Changes to an antibody Fv against a P27 family phage terminase small subunit

The target was a P27 family phage terminase small subunit from the Terrabacteria group, possibly a single domain of it: MSKLNCVYEEYIRLSSLFALDSLDSGKRTLVEELLQQAAFMKMELEILKEQIHKYGAVQVSTSGKQRQSEPAKYYTKLMSSFSSTLKTISAIMGKNSGEEDDELDKFLKGL

The starting heavy and light chains, each numbered sequentially, were: VH: QVQLVQSGAEVVKPGASVKVSCKASGYTSPHQAIHWVRQAPGQGLEWIGSIFPAYDVKNYAQKFQGRATLTVDTSISTAYMELSRLRSDDTAVYYCTRASDSRGVLLDVWGKGTTVTVSS VL: DIVMTQTPLSLSVTPGQPASISCKSSQSLLDSGGLTFLSWYLQKPGQSPQSLIYKISNRASGVPDRFSGSGSGTDFTLKISRVEAEDVGVYYCGQYIGLLYTFGSGTKVEIK

A model of the two together, with the target as the first chain:
């Protein structure tokens, strides 16, 4: 499966969390662009998770000092950006209903 | 209100190709996928493939790999489905339909269909 | 490819009575993100298909509440609580997973 197919598949999943059909065309376009960015972030997060699983989240120097591995550092930063992007989308949608907030919260917690 | 307007009926010979057009009127977005579905006389719905204009991502049912080609001209909001090496069992009504990805790829707007008849 | 099997193939229903249509997939429709993209469509005689249900149980806009969907995994059901004359046609389930779409074989619903 190509990288674009994987990103598009994730775009479909993320877009299904929001009621895009209720938006005017300008807001819909903005949200769709943000969802595209979120889909790219999600795919990168999955790659980083695989690297962390394989190589560990903590590295120990020859002096015994512990630090986060580079994949773990990037994962933490990217996860924050991804979550912020999704919350920005939710804010643009407005508080349409508690159901949409609950679905997003469940999705974020399951990451 | 989105409407999908399809090209007119086609009568073609076996071995030829056919290209069906689907013009979207009203609101359109490069982030809305167009799907193609056919229905042979007296038969059920058969998915051909989809195209997602924003990425130019195309996917085809295995049966149509190598025979079907999906394209979009975004400047005129028109999708195309081309089917090559036609045979008599390709006689069908061909629909374009727009997916709502936010509703789990619900095929929510349908064209009226284009009848393609393959006869010698 | 995923095969979607519908039962029954046809159904003759007295007006006002319930109808139930089954759709069974050859493999689970639960995707890697925990979502299931299973939809139902109605094709009335001489018309293009129209959407009824999305994501298993959500009614599309304008669809009467006598239509309901349920199911999980491989087994899905469309129920019509009280069949009306306007409900005549062929019902299809449709599923989307792995960027591929598959329709069920269809269930013809008639009044009698």
């Amino acid at each position: 499966m190509s990288k674009l197919n994987c990103v598009y598949e994730e775009y479909i999943r993320l877009s299904s969390l929001f009621a895009l059909d209720s938006l005017d065309s300008g807001k819909r376009t903005l949200v769709e662009e943000l969802l595209q960015q979120a889909a790219f972030m999600k795919m990168e997060l999955e790659i980083l998770k695989e690297q962390i699983h394989k190589y560990g989240a903590v590295q120990v120097s020859t002096s015994g000092k512990q630090r986060q591995s580079e994949p773990a550092k990037y994962y933490t930063k990217l996860m924050s950006s991804f979550s912020s992007t999704l919350k920005t989308i939710s804010a643009i949608m407005g508080k349409n209903s508690g159901e949409e907030d609950d679905e997003l919260d469940k999705f974020l917690k399951g990451l | 209100q989105v409407q999908l307007v399809q090209s007119g009926a086609e009568v073609v010979k076996p071995g030829a190709s056919v290209k069906v057009s689907c013009k979207a009127s009203g609101y359109t977005s490069p982030h809305q996928a167009i799907h193609w579905v056919r229905q042979a006389p007296g038969q059920g719905l058969e998915w051909i493939g989809s195209i997602f204009p924003a990425y130019d991502v195309k996917n085809y049912a295995q049966k149509f790999q190598g025979r079907a080609t999906l394209t979009v001209d975004t400047s005129i909001s028109t999708a195309y489905m081309e089917l090559s090496r036609l045979r008599s069992d390709d006689t069908a009504v061909y629909y374009c339909t727009r997916a709502s990805d936010s509703r789990g790829v619900l095929l929510d707007v349908w064209g009226k269909g284009t009848t393609v008849t393959v006869s010698s | 490819d995923i095969v979607m099997t519908q039962t029954p193939l046809s159904l003759s229903v007295t007006p006002g009575q319930p109808a139930s249509i089954s759709c069974k997939s050859s493999q689970s429709l639960l995707d890697s993100g925990g979502l299931t993209f299973l939809s139902w469509y109605l094709q009335k005689p001489g018309q293009s298909p129209q959407s009824l249900i999305y994501k298993i149980s959500n009614r599309a806009s304008g669809v009467p509440d006598r239509f309901s969907g349920s199911g999980s995994g491989t087994d899905f059901t469309l129920k019509i609580s009280r069949v009306e004359a306007e409900d005549v046609g062929v019902y299809y389930c449709g599923q989307y997973i792995g960027l591929l779409y598959t329709f069920g074989s269809g269930t013809k619903v008639e009044i009698k």

All structures and shifts in binding described here were computed, not measured.

The first trial combined heavy p.Val105Phe with light p.Lys55His. Val105, in CDR-H3, lay against target Ile12, and Lys55, in CDR-L2, hydrogen-bonded to the backbone of target Ser16. In the model, the pair left the Fv far worse at binding, and the starting design remained the parent sequence. No reliable complex emerged. Phenylalanine may have been too bulky, or histidine too short to reach the backbone, but the two effects could not be separated.

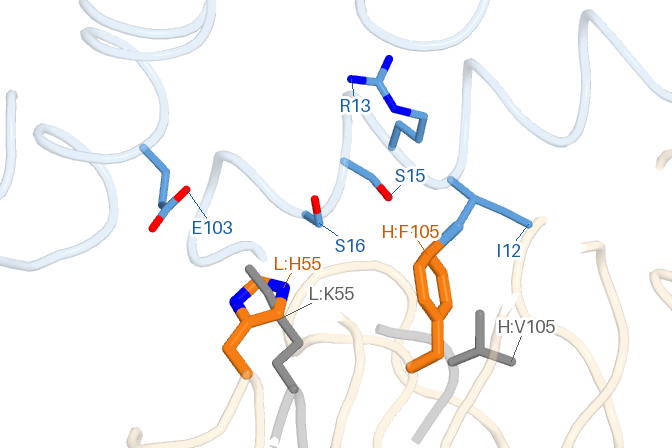
Heavy p.Val105Phe and light p.Lys55His near target Ile12 and Ser16, with old side chains gray, new ones orange and target residues blue. Dashes in these pictures mark polar contacts in a single prediction; the text goes by what most predictions agree on, which may be fewer bonds.

Next came heavy p.Ala33Thr, at a CDR-H1 alanine that only grazed target Tyr8. After this change the Fv was predicted to bind more tightly, and the variant became the parent sequence. Threonine hydrogen-bonded to Tyr8, while heavy Asp101 gave up its own bond to that residue. A small, neutral hydroxyl close at hand was presumably a better partner for the tyrosine.

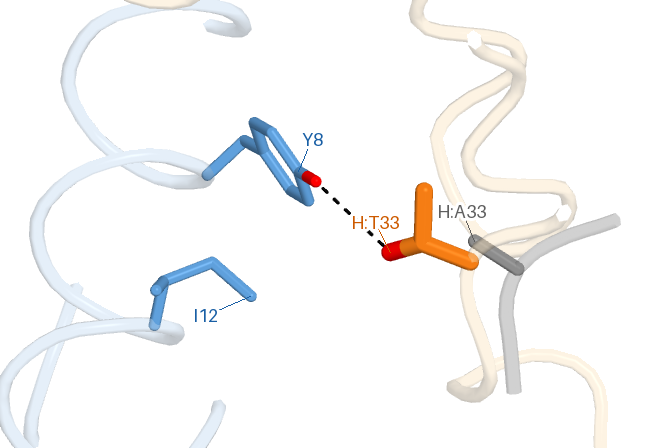
Heavy p.Ala33Thr with target Tyr8 and Ile12.

The third trial paired heavy p.Asn59His with heavy p.Arg103Tyr. Asn59, in CDR-H2, now just brushed target Asn5, while Arg103, in CDR-H3, rested on target Asp21 and formed a salt bridge with it. The changes made the Fv less sticky in the prediction and were dropped. His59 hydrogen-bonded to Asn5, and Tyr103 kept contact with Asp21 through a hydrogen bond. Losing the charge pairing may have cost something, though the histidine could equally have been responsible.

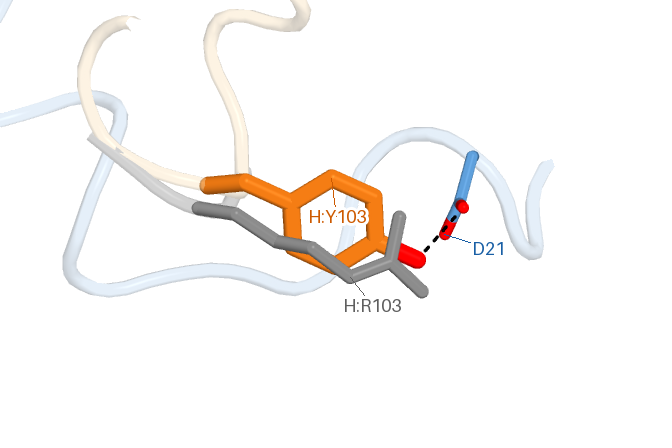
Heavy p.Arg103Tyr with target Asp21.

Heavy p.Arg103Tyr was then tried with heavy p.Tyr27Leu. Tyr27, in CDR-H1, lay across target Ser25 and Arg28 and hydrogen-bonded to Glu32. There was reason to expect weaker binding from this pair, so the parent sequence stood. Leu27 scarcely reached Ser25, Tyr103 again replaced the salt bridge with a hydrogen bond, and heavy Tyr55 slipped off target Leu4. Leucine probably lacked the reach and hydroxyl for this polar patch, although the recurring Tyr103 was also suspect.

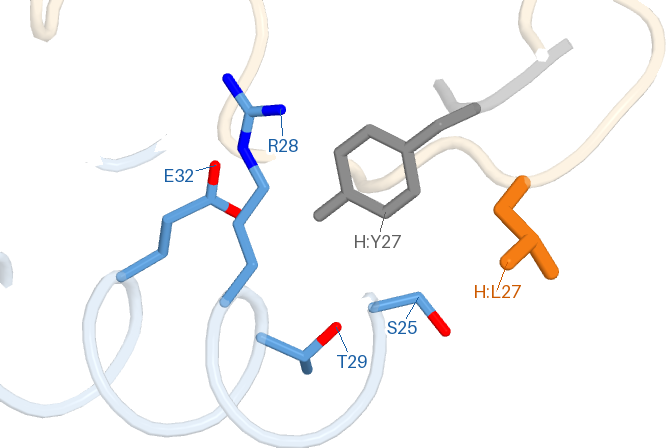
Heavy p.Tyr27Leu with target Ser25, Arg28, Thr29 and Glu32.

The fifth trial was heavy p.Asp101Leu, at a CDR-H3 residue only lightly touching target Tyr11, Ser15 and Ser16. Predicted binding stayed about where it was, and the change was not kept. Leucine settled against Tyr11 and Ile12, and heavy His31 gained a hydrogen bond to target Glu33. These added contacts looked favorable and did not explain the flat result.

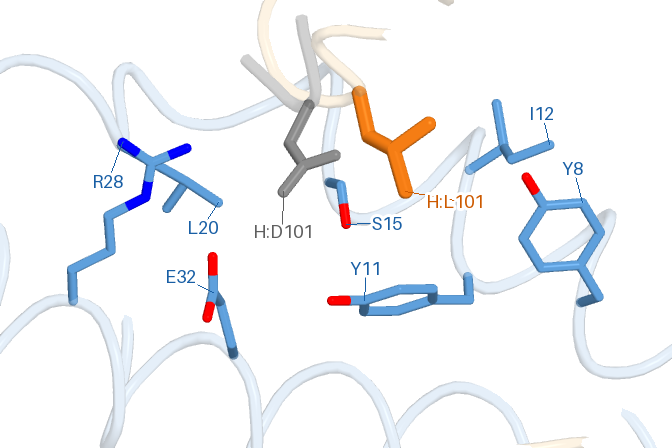
Heavy p.Asp101Leu among target Tyr8, Tyr11, Ile12 and Ser15.

Heavy p.Phe52Leu and heavy p.Ser102Ala followed together. Phe52, in CDR-H2, sat against target Tyr8 and Tyr11, and Ser102, in CDR-H3, against Ala19 and Leu20. The model showed a far poorer binder, which was set aside. It could not place the Fv with confidence. Leucine offers less flat surface to a pair of tyrosines than a phenyl ring does, but losing the serine hydroxyl might also have mattered.

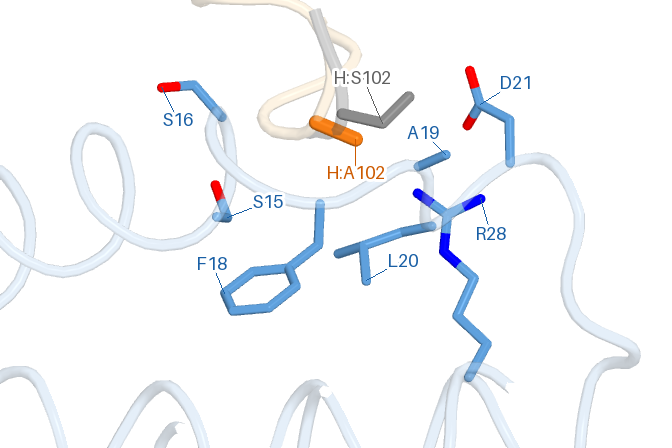
Heavy p.Ser102Ala near target Ser15, Ala19, Leu20 and Asp21.

The seventh trial combined heavy p.Tyr55Ser with light p.Asp31Leu. Tyr55, in CDR-H2, covered target Leu4, Val7, Tyr8 and Gln36, while Asp31, in CDR-L1, made a salt bridge with target Arg13. The resulting Fv was expected to bind far more loosely and was not carried forward. No dependable binding geometry was found. Serine is too small to cover a largely hydrophobic patch and leucine cannot pair with arginine, so either loss could have been decisive.

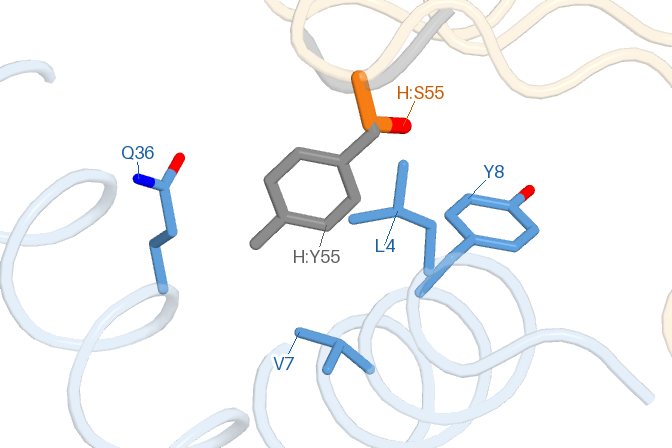
Heavy p.Tyr55Ser, laid onto the parent sequence's pose, with target Leu4, Val7, Tyr8 and Gln36.

Heavy p.Asn59Leu was tested alone, at the asparagine that brushed target Asn5. It rendered the modelled Fv far less sticky, and the parent sequence was retained. Again the model found no convincing complex. So light a contact hardly explained so large an effect. Asn59 had hydrogen-bonded to Asn5 in the starting design, so the site may need a polar group, or the asparagine may support its own loop.

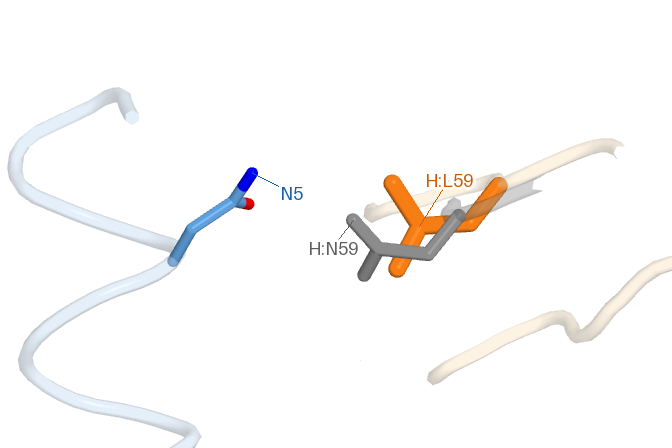
Heavy p.Asn59Leu with target Asn5.

The ninth trial made light p.Leu35Ile and light p.Leu99Asp. Leu35, in CDR-L1, leaned on target Arg13, and Leu99, in CDR-L3, spanned Met1, Asn5, Tyr8 and Glu9. Binding was expected to be weaker, and neither change was kept. Ile35 stayed on Arg13, whereas Asp99 hydrogen-bonded to Asn5, left Met1 and Tyr8, and put a negative charge beside Glu9. Heavy Asn59 and the heavy Asp101 backbone gained hydrogen bonds to target Asn5 and Ser15 respectively, and heavy Tyr55 left Leu4. Lost packing and repulsion at position 99 seemed the likeliest cause.

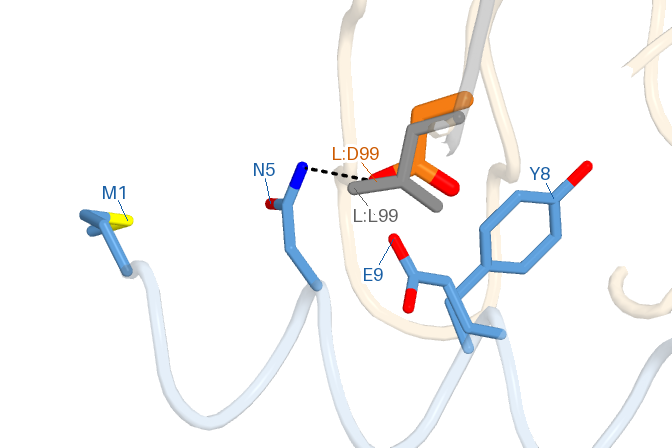
Light p.Leu99Asp with target Met1, Asn5, Tyr8 and Glu9.

Light p.Asn58Tyr altered a CDR-L2 residue in marginal contact with target Glu99. Computed binding was essentially unchanged, so the parent sequence stayed. Tyrosine reached target Glu103 with a hydrogen bond, while light Phe37 lost its packing on Ile12. The two may have cancelled, or a bond at the edge of the interface may simply have been worth little.

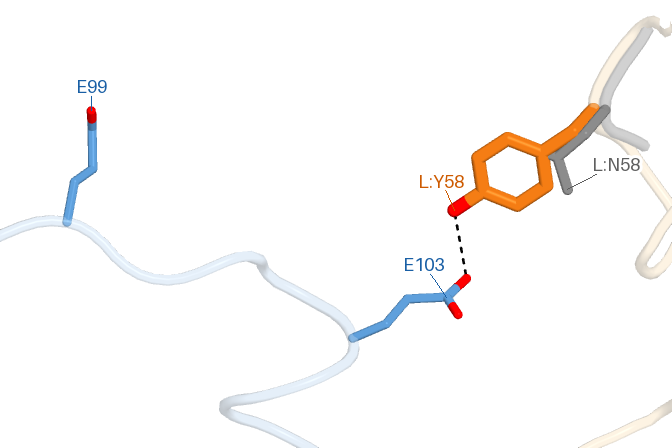
Light p.Asn58Tyr with target Glu99 and Glu103.

The eleventh trial enlarged two CDR-H3 residues, through heavy p.Ser102Leu and heavy p.Val105Ile. Ser102 lay against target Ala19 and Leu20, and Val105 by now only skimmed Ile12. In the model the Fv became far worse at binding, and the pair was discarded. Yet Leu102 contacted Ser15, Leu20 and Arg28, and Ile105 packed against Ile12. The contacts did not account for the loss, though extra bulk may have strained the loop.

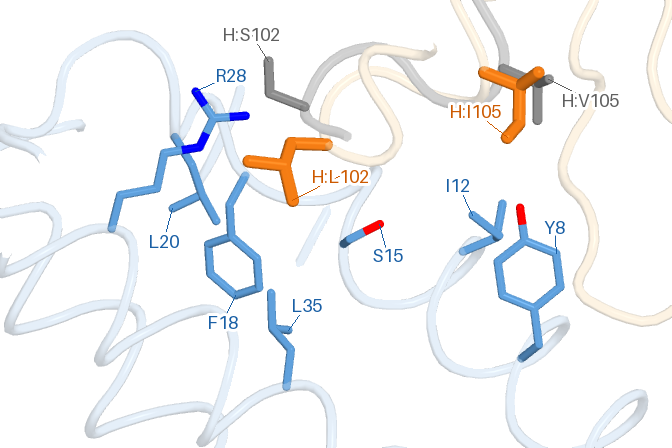
Heavy p.Ser102Leu and p.Val105Ile near target Ile12, Ser15, Leu20 and Arg28.

Heavy p.Ser102Arg was then combined with light p.Leu99Gln, changing the serine beside target Ala19 and Leu20 and the leucine over Met1, Asn5, Tyr8 and Glu9. Afterwards the Fv was predicted to bind far more loosely, and the parent sequence was unchanged. The model gave no trustworthy pose. Arginine might have been crowded or repelled near target Arg28, and glutamine gave up a hydrophobic surface. Smaller, larger and charged replacements for Ser102 had all fared badly, hinting at a need for serine itself, but each had come with a second change.

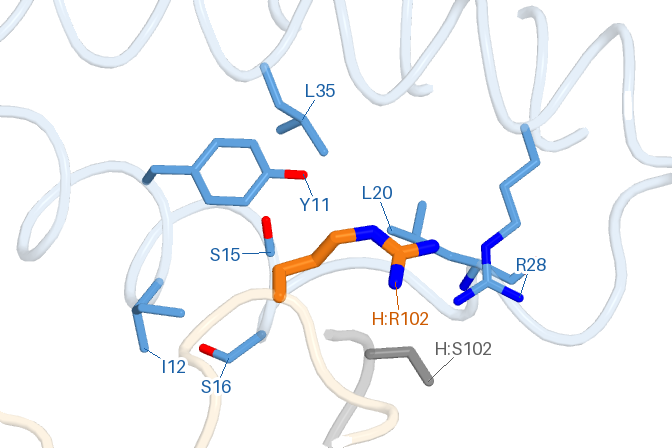
Heavy p.Ser102Arg, laid onto the parent sequence's pose, near target Ser15, Leu20 and Arg28.

The thirteenth trial joined heavy p.Tyr55Leu to heavy p.Ser100Asp. Tyr55 covered target Leu4, Val7, Tyr8 and Gln36, and Ser100, in CDR-H3, made only glancing contact with Asp21. The pair made the Fv stickier in the prediction and gave the new parent sequence. Leu55 nestled against Val7, Gln36 and Phe40, and Asp100 formed a salt bridge with target Arg28, while heavy Arg103 lost its bridge to Asp21. Unlike serine, leucine kept hydrophobic bulk at position 55, and the aspartate supplied a complementary charge. Either or both could have produced the gain.

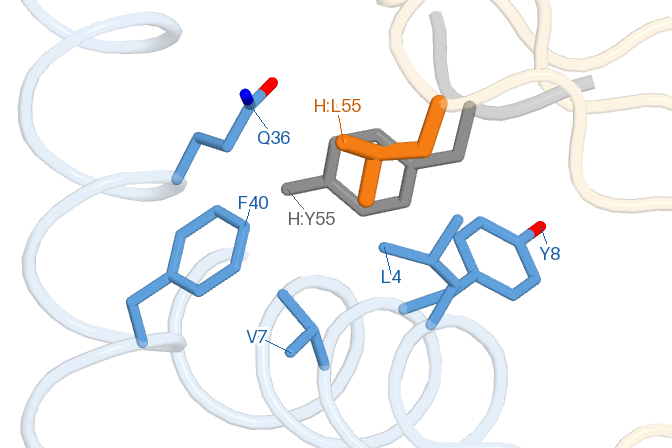
Heavy p.Tyr55Leu with target Leu4, Val7, Tyr8, Gln36 and Phe40.

Heavy p.Asp101Leu was revisited on this background, where the aspartate lay against target Ile12. Binding was expected to be about as strong as before, and the change was not adopted. Leucine packed on Tyr11 and Ile12, its backbone hydrogen-bonded to Ser15, and heavy Arg103 recovered its salt bridge with Asp21. Position 101 thus seemed indifferent between these side chains, and the Arg103 bridge alone appeared not to govern the outcome.

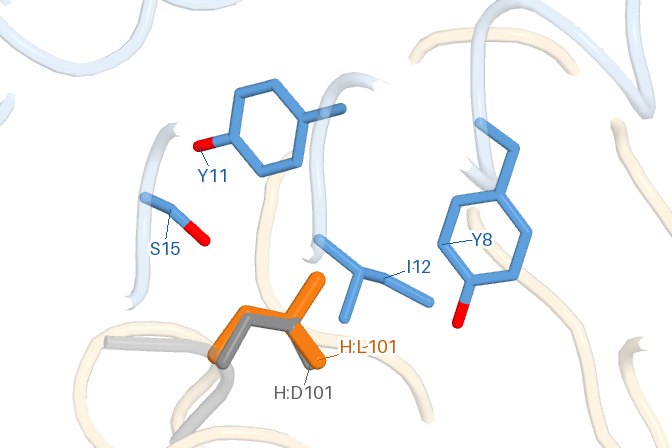
Heavy p.Asp101Leu with target Tyr8, Tyr11, Ile12 and Ser15.

The best design overall came from the thirteenth trial and carried heavy p.Ala33Thr, p.Tyr55Leu and p.Ser100Asp, with the light chain untouched. It had a confidently modelled interface and was predicted to bind far better than the starting design.

Its sequence was: VH: QVQLVQSGAEVVKPGASVKVSCKASGYTSPHQTIHWVRQAPGQGLEWIGSIFPALDVKNYAQKFQGRATLTVDTSISTAYMELSRLRSDDTAVYYCTRADDSRGVLLDVWGKGTTVTVSS VL: DIVMTQTPLSLSVTPGQPASISCKSSQSLLDSGGLTFLSWYLQKPGQSPQSLIYKISNRASGVPDRFSGSGSGTDFTLKISRVEAEDVGVYYCGQYIGLLYTFGSGTKVEIK

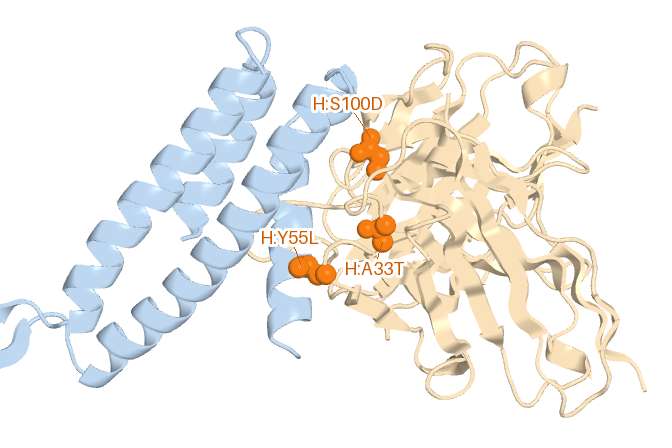
The final complex, with the target pale blue, the Fv pale orange and side chains that differ from the start as orange spheres.

The predictions favored hydrophobic cover for the target helix bearing Tyr8, Tyr11 and Ile12, supplied by heavy Phe52, Val57 and Val105 and light Phe37, Tyr96 and Leu99. They also favored a small hydroxyl at heavy 33 to bond with target Tyr8, the only gain traced to a single change. Around this core, the preferred design had leucine at heavy 55 against target Val7 and Phe40, and aspartates at heavy 100 and light 31 facing target Arg28 and Arg13. It retained heavy Tyr27, Asn59, Ser102 and Arg103, along with light Lys55 reaching target Ser16 and Glu103.

The clearest thing to avoid was leucine at heavy 59. On the weaker evidence of paired changes, the predictions also disfavored replacing heavy Phe52, Ser102 or Arg103, enlarging heavy Val105, shrinking heavy 55 to serine, and putting a polar or acidic residue at light 99 beside target Glu9. Extra contacts from heavy 101 or light 58 brought no predicted benefit.